# Side-chain swaps in a minibinder against CGI121

The target was the EKC/KEOPS complex subunit CGI121 from leotiomyceta: MSTLETIALPHLPQHHLCVGLFKDVKNAAFLRQQLLAGNADFEYAFLDASVVISRMQFLAASFRGINDYASNRMKSHNVHSEIVFSFSPNNNIAESFRRFGISDTTQNVLAIKVLSPEMTAESVSQHLLQNIEGEPVDVSDANFAEVADQARLRKIYKLNVQTKKNAATVSKASEFKELETSILGVMALKGS

The starting binder had 64 residues: SLKEILKDILKSSDDPKERVKKVLKIYLESEDDEEGIIIIFLLIFFKNRDNPKDFIDNFIETLD

Here is the predicted structure of the unmutated complex.
């Protein structure tokens, strides 16, 4: 029944993630309203999954967000908003939420919770399953690829548009890895 | 070794973009998913050399 995943991060022993990918979400407007209202029960990183290409992308953003939180270097209000901010190629916080956060019409949602010592993955998983009206699916690169908008990703991260010449010389798997790697590099350099 | 290569890149006089570029080339050639995760986490530190050196060295030592 549960397809939510608990992830231990290397060298961040007190900061496990509970992660869920939800398709065909009917209530994004409700989720967004909880965030805007500052409802502490809904402190999650909610990403529009159309701009998430892979597991490695969200793990990188999560690690940076948590590392900046643990090092007292956050630019936003909490570790979850910092994770959303960490997806962005630049340092504009409001733009980061417009590009990577959910909107009222978001159809596919990636939900990330950083577990504190008082939380259990089970309680977080139940809260997400009870409050997101959508189909939970495996947090897998195959499922990300199904819902990601690669053209939008290339525009956001200012990457080259795929050309006919490039397509003829590059396998699909190699092209995915190159796109992912380019995104990771832009995220790491963030505004440089 | 991979550990020594990464430590050398960190200490280099290259600008942050060149350090990140070198690490990304290593990531592209990696076929071990867990090794790849650690290489990508290291990218954050390779942009900025002012992180604590012992922390970064310990992180690199997890690559076996």
């Amino acid at each position: 029944m549960s397809t939510l995943e608990t992830i231990a991060l290397p060298h961040l022993p007190q900061h496990h993630l509970c992660v869920g990918l939800f398709k065909d979400v009917k209530n994004a407007a409700f989720l967004r309203q909880q965030l805007l209202a500052g409802n502490a029960d809904f402190e999650y990183a909610f990403l529009d999954a159309s701009v998430v290409i892979s597991r490695m992308q969200f793990l990188a953003a999560s690690f940076r967000g948590i590392n900046d939180y643990a090092s007292n270097r956050m630019k936003s209000h909490n570790v979850h908003s910092e994770i959303v901010f960490s997806f962005s190629p630049n340092n504009n916080i409001a733009e980061s939420f417009r590009r990577f956060g959910i909107s009222d019409t978001t159809q596919n949602v990636l939900a990330i919770k950083v577990l504190s010592p008082e939380m259990t993955a089970e309680s977080v998983s139940q809260h997400l399953l009870q409050n997101i009206e959508g189909e939970p699916v495996d947090v897998s690169d195959a499922n990300f690829a199904e819902v990601a908008d690669q053209a939008r990703l290339r525009k956001i991260y200012k990457l080259n548009v795929q050309t006919k010449k490039n397509a003829a010389t590059v396998s699909k798997a190699s092209e995915f890895k190159e796109l992912e790697t380019s995104i990771l590099g832009v995220m790491a350099l963030k505004g440089s | 070794s991979l550990k020594e290569i990464l430590k050398d890149i960190l200490k280099s006089s290259d600008d942050p973009k060149e350090r990140v570029k070198k690490v990304l080339k290593i990531y592209l050639e990696s076929e071990d998913d867990e090794e790849g995760i650690i290489i990508i986490f290291l990218l954050i530190f390779f942009k900025n050399r002012d992180n604590p050196k012992d922390f970064i060295d310990n992180f690199i030592e997890t690559l076996d």

The target site included a loop (Leu9, Pro10, His11) and two helical stretches, Met56 to Ser71 and Lys177 to Leu189. The binder's helix 2 lay along the latter stretch, helix 3 spanned all three regions, and helix 4 reached target His11 and Phe63. All structures and binding outcomes here were computed, with no measured affinities behind them. Each trial made swaps in the baseline, the best binder so far.

## Trial 1: Leu24 to His, Phe41 to Val

Leu24 touched target Thr181 and Gly185, while Phe41 nestled among target Leu9, Pro10, Leu59 and Phe63. Predicted affinity fell sharply. The variant could not be placed reliably, so lost hydrophobic packing was only a plausible explanation.

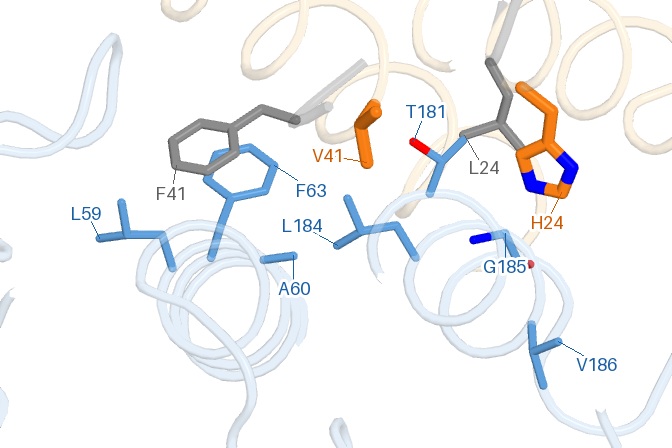
Phe41 to Val and Leu24 to His, overlaid on the baseline pose (old side chains gray, new orange), with target residues including Leu59, Phe63, Thr181 and Gly185 in blue. In every panel, a dashed line is a polar contact in that particular model; some don't hold up in repeat predictions, and the text doesn't count them.

## Trial 2: Ile44 to Met

Ile44, in helix 3, rested against target Phe63 and Arg64. Predicted binding was improved, and the swap entered the baseline. Met44 kept target Arg64 and exchanged Phe63 for Ala60, Met187 and Ala188. Its longer, flexible chain probably bridged the two helical stretches better.

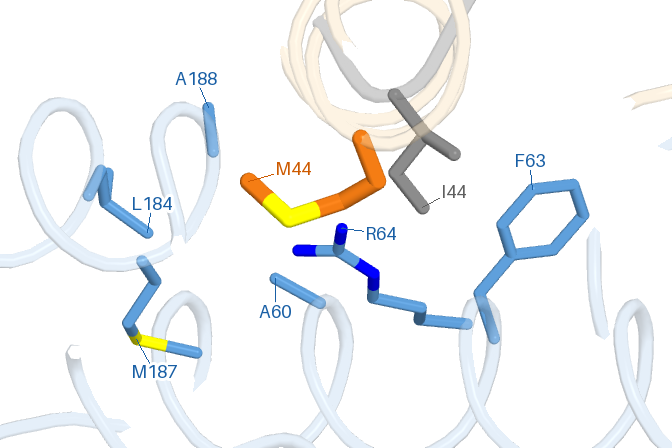
Ile44 to Met, with target Ala60, Phe63, Arg64, Met187 and Ala188.

## Trial 3: Lys17 to Asn, Thr62 to Arg

Lys17 in helix 2 met target Leu189, and Thr62 in helix 4 met target His11. The pair was expected to reduce affinity greatly. Both new residues kept those partners, and although binder Tyr27 changed its hydrogen bonding to target Lys177, the contacts offered no clear explanation.

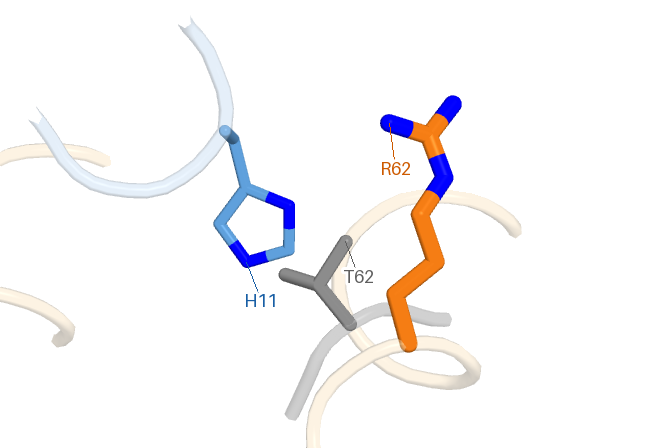
Thr62 to Arg, beside target His11.

## Trial 4: Phe41 to Leu, Asn51 to Lys

Phe41 lay between the target's loop and its Leu59 and Phe63; Asn51, in a binder loop, grazed target Asn67. Predicted binding was strongly reduced. Leu41 kept only target Pro10 and Phe63, and Lys51 had no stable partner. Leucine probably could not fill the ring's space.

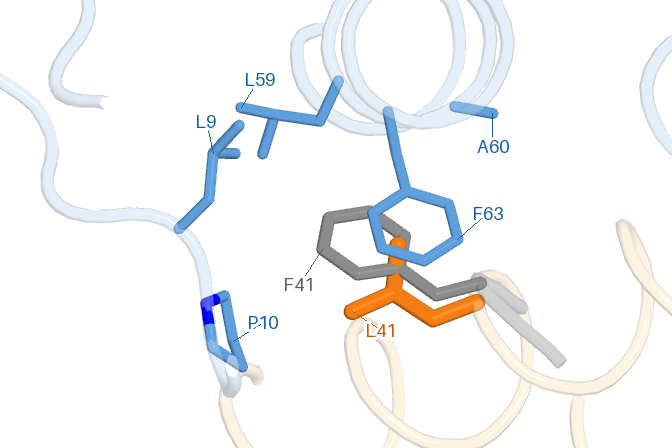
Phe41 to Leu, among target Leu9, Pro10, Leu59 and Phe63.

## Trial 5: Lys17 to Asn, Phe59 to Leu

Lys17 leaned on target Leu189, and Phe59 in helix 4 on target Phe63. Predicted affinity fell. Asn17 only brushed its partner, while binder Leu59 touched target His11 instead of Phe63. Thinner packing at either position could have contributed.

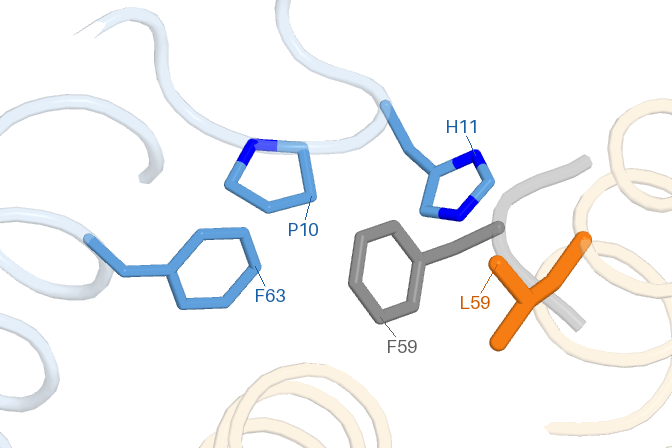
Phe59 to Leu, near target Pro10, His11 and Phe63.

## Trial 6: Tyr27 to Ser, Lys47 to Asp

Tyr27 in helix 2 contacted target Met56 and hydrogen-bonded to target Lys177. Lys47, in a loop, touched target Leu189 and Ser192. Predicted binding was greatly reduced. No dependable pose emerged, leaving ring loss and charge reversal both possible causes.

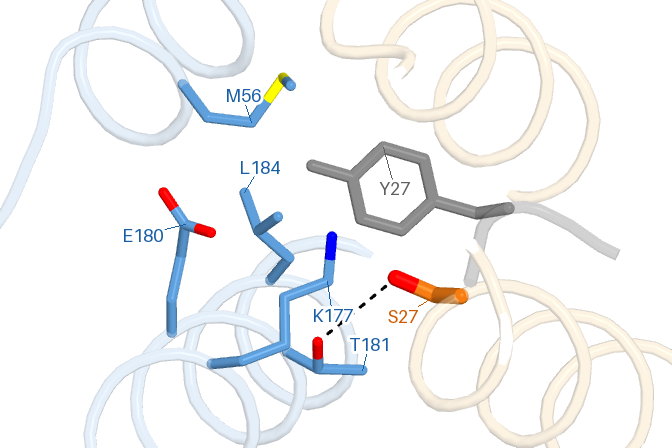
Tyr27 to Ser, with target Met56, Lys177 and Glu180.

## Trial 7: Leu43 to Phe, Thr62 to Ser

Leu43 in helix 3 covered target Ala188, and Thr62 touched target His11. Predicted affinity fell steeply. Phe43 made no lasting contact, Ser62 scarcely reached the histidine, and binder Ile40 lost target Met56. The ring may have been too bulky for its place.

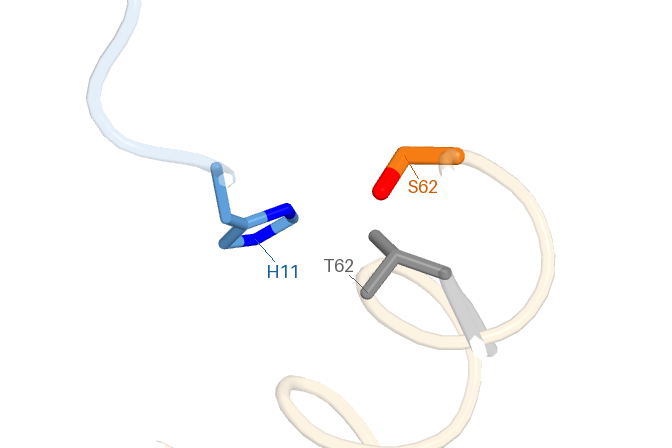
Thr62 to Ser, beside target His11.

## Trial 8: Ile38 to Trp, Phe55 to Glu

Ile38 in helix 3 touched target Pro10, while Phe55 in helix 4 skimmed target Phe63 and Asn67. These swaps were expected to enhance affinity, and both joined Met44 in the baseline. Trp38 covered target Pro10 and His11, Glu55 had no steady partner, and binder Met44 gained target Phe63. The broad indole plausibly suited the loop's rings, though neither swap was tested alone.

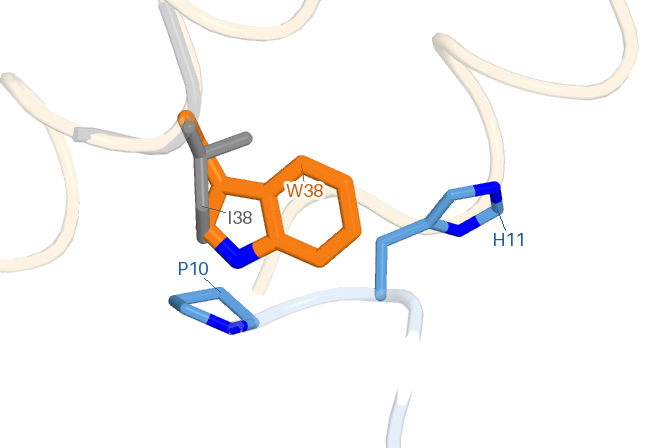
Ile38 to Trp, with target Pro10 and His11.

## Trial 9: Ile40 to Val, Leu43 to Val

Ile40 in helix 3 sat against target Met56 and Leu184, and Leu43 against target Ala188. Predicted binding was essentially unchanged, so the baseline stayed. Val40 kept both partners, while Val43 only grazed its own. Smaller aliphatic side chains seemed tolerable here.

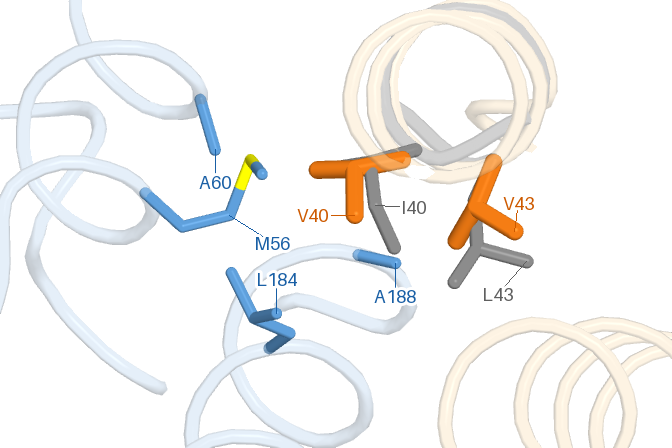
Ile40 to Val and Leu43 to Val, near target Met56, Leu184 and Ala188.

## Trial 10: Leu24 to Arg, Phe41 to Gly

Leu24 touched target Thr181, and Phe41 joined target Leu9, Pro10, Leu59 and Phe63. A large fall in predicted affinity followed. Arg24 reached target Thr181 and Gly185, but Gly41 barely met target Phe63. Glycine likely left a hydrophobic gap and may have loosened helix 3.

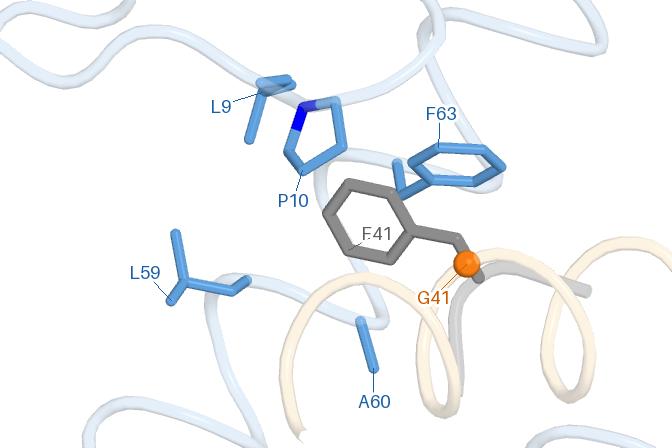
Phe41 to Gly, among target Leu9, Pro10, Leu59 and Phe63.

## Trial 11: Tyr27 to Leu, Leu43 to Phe

Tyr27 engaged target Met56 and Lys177, and Leu43 met target Ala188. Predicted binding was much reduced. The binder shifted, with Leu27 touching only target Thr181 and Phe43 again lacking a stable contact. Either shorter reach at 27 or added bulk at 43 could have disturbed the fit.

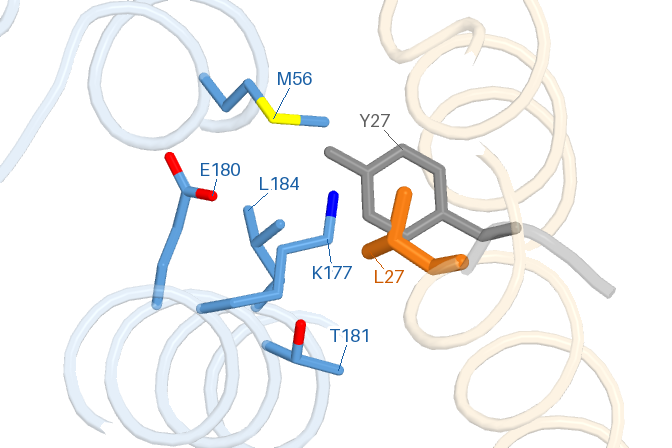
Tyr27 to Leu, with target Met56, Lys177 and Thr181.

## Trial 12: Tyr27 to Gln

Tyr27 lay against target Met56 and Lys177, hydrogen-bonding to the latter. This swap alone was expected to reduce affinity sharply. Gln27 made a backbone hydrogen bond with target Lys177 and touched Thr181, but lost Met56. Binder Phe41 also lost target Leu9 and Leu59, suggesting that tyrosine helped seat the wider interface.

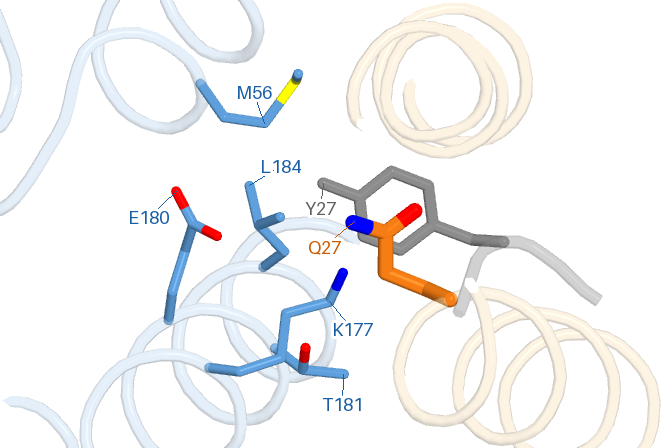
Tyr27 to Gln, with target Met56, Lys177 and Thr181.

## Trial 13: Ile40 to Tyr, Phe45 to Leu

Ile40 contacted target Met56 and Leu184, and Phe45, further along helix 3, contacted target Phe63. Predicted affinity fell far below the baseline. The binder moved, and neither new residue held a steady contact. Tyrosine was probably too large for a space that accepted isoleucine or valine.

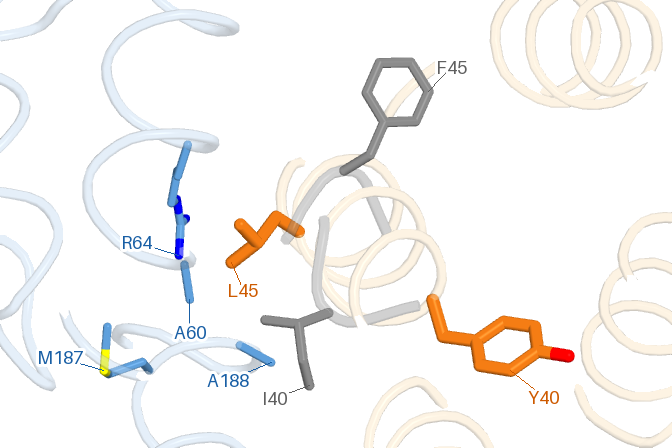
Ile40 to Tyr and Phe45 to Leu, with the old binder overlaid on the new pose near target Ala60, Arg64, Met187 and Ala188.

## Trial 14: Ile37 to Leu, Ile40 to Gln

Both helix 3 isoleucines touched target Met56, with Ile37 also reaching target Pro10 and Ile40 target Leu184. Predicted binding was severely reduced. The pose changed, and both positions lost their partners. Polar glutamine likely suited this greasy patch poorly, though leucine's different branching may also have mattered.

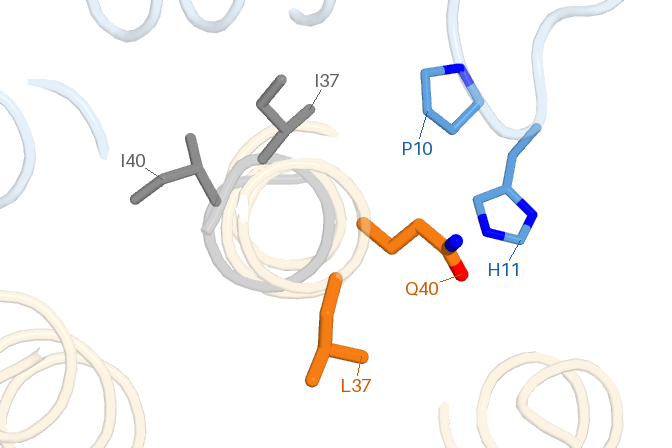
Ile37 to Leu and Ile40 to Gln, with the old binder overlaid on the new pose near target Pro10 and His11.

## Trial 15: Phe41 to Pro, Phe45 to Asp

Both rings met target Phe63, and Phe41 also touched target Leu9, Pro10 and Leu59. Predicted affinity dropped heavily. Pro41 contacted target Pro10, His11 and Phe63, while Asp45 hydrogen-bonded to target Asn67. That bond probably could not repay the lost hydrophobic packing, and proline may have distorted the helix.

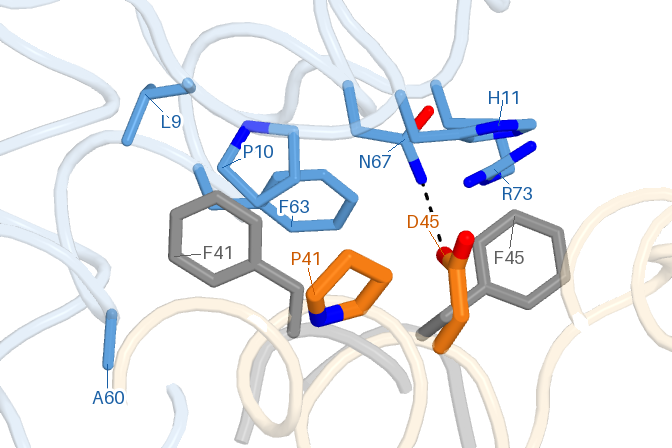
Phe41 to Pro and Phe45 to Asp, near target Pro10, His11, Phe63 and Asn67.

## Trial 16: Thr62 to Glu

In this baseline, Thr62 only brushed target His11. Predicted binding was about the same, and the swap was not kept. Glu62 lay against the histidine and hydrogen-bonded to it, a gain perhaps offset by the cost of shedding water.

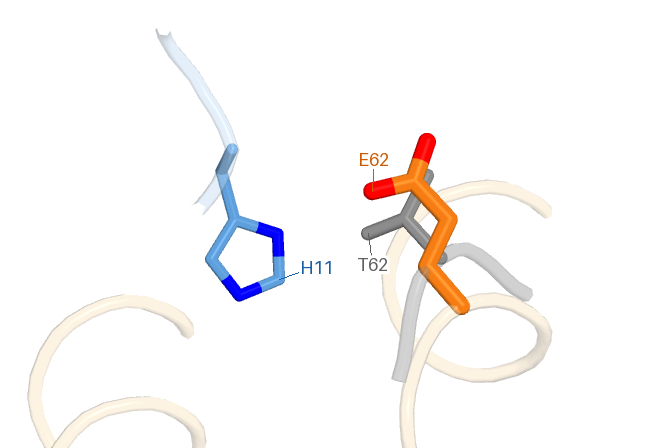
Thr62 to Glu, beside target His11.

## Trial 17: Leu28 to Glu, Phe45 to Leu

Leu28 in helix 2 touched target Lys177 and Thr181, and Phe45 touched target Phe63. Predicted affinity rose, and both swaps were kept. Glu28 hydrogen-bonded to target Thr181, while Leu45 preserved the contact with target Phe63. Glutamate may have suited its polar surroundings better, but its share of the gain was not isolated.

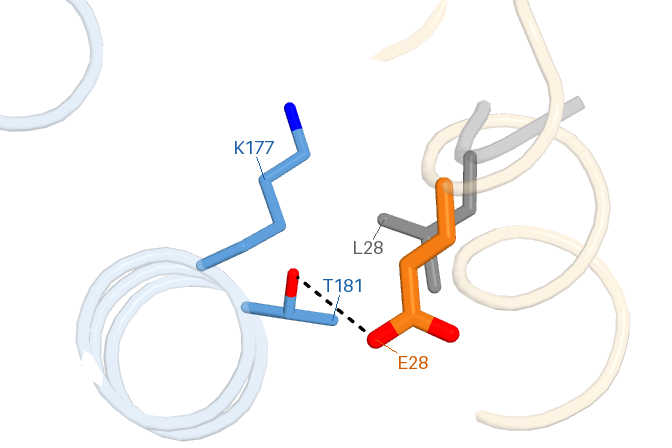
Leu28 to Glu, with target Lys177 and Thr181.

## The resulting design

The best design combined Leu28 to Glu, Ile38 to Trp, Ile44 to Met, Phe45 to Leu and Phe55 to Glu: SLKEILKDILKSSDDPKERVKKVLKIYEESEDDEEGIWIIFLLMLFKNRDNPKDEIDNFIETLD

Its predicted binding was greatly improved over the start, and its interface was modelled with confidence. Here binder Glu55 formed a salt bridge with target Arg73, and binder Tyr27 hydrogen-bonded to target Lys177 and Glu180. Binder Trp38 was no longer among the main contacts, leaving its role uncertain.

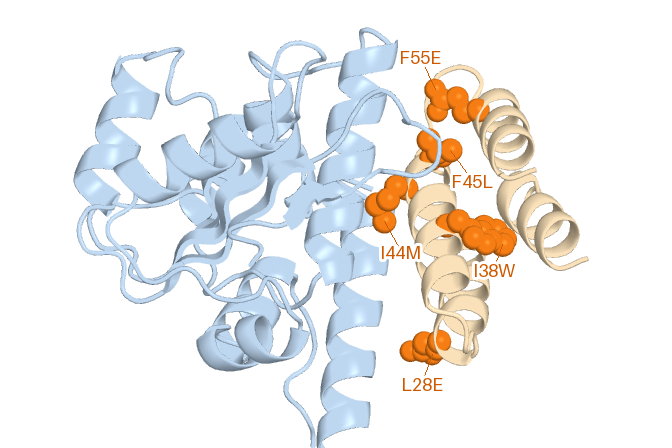
The final complex, with the target pale blue, the binder pale orange and side chains differing from the start as orange spheres.

## What this target wants from a binder

The predictions favored a hydrophobic helix 3, with Phe41 between the target's loop and its Leu59 and Phe63, supported by Tyr27 in helix 2 beside target Met56 and Lys177. Every variant replacing either ring lost much predicted affinity, although only Tyr27 was changed alone.

Around these anchors, the models favored isoleucine at binder position 37, modest aliphatic side chains at 40 and 43, and flexible methionine at 44. Position 45 accepted leucine or phenylalanine, and Leu24, Lys17 and Phe59 seemed worth retaining. Tryptophan at 38 and glutamates at 28 and 55 were favored within paired swaps.

The predictions argued against shrinking 27 or 41, placing aromatic bulk at 40 or 43, and putting polar or helix-breaking residues on the hydrophobic face of helix 3. An added hydrogen bond, as at position 62, did not by itself raise predicted affinity.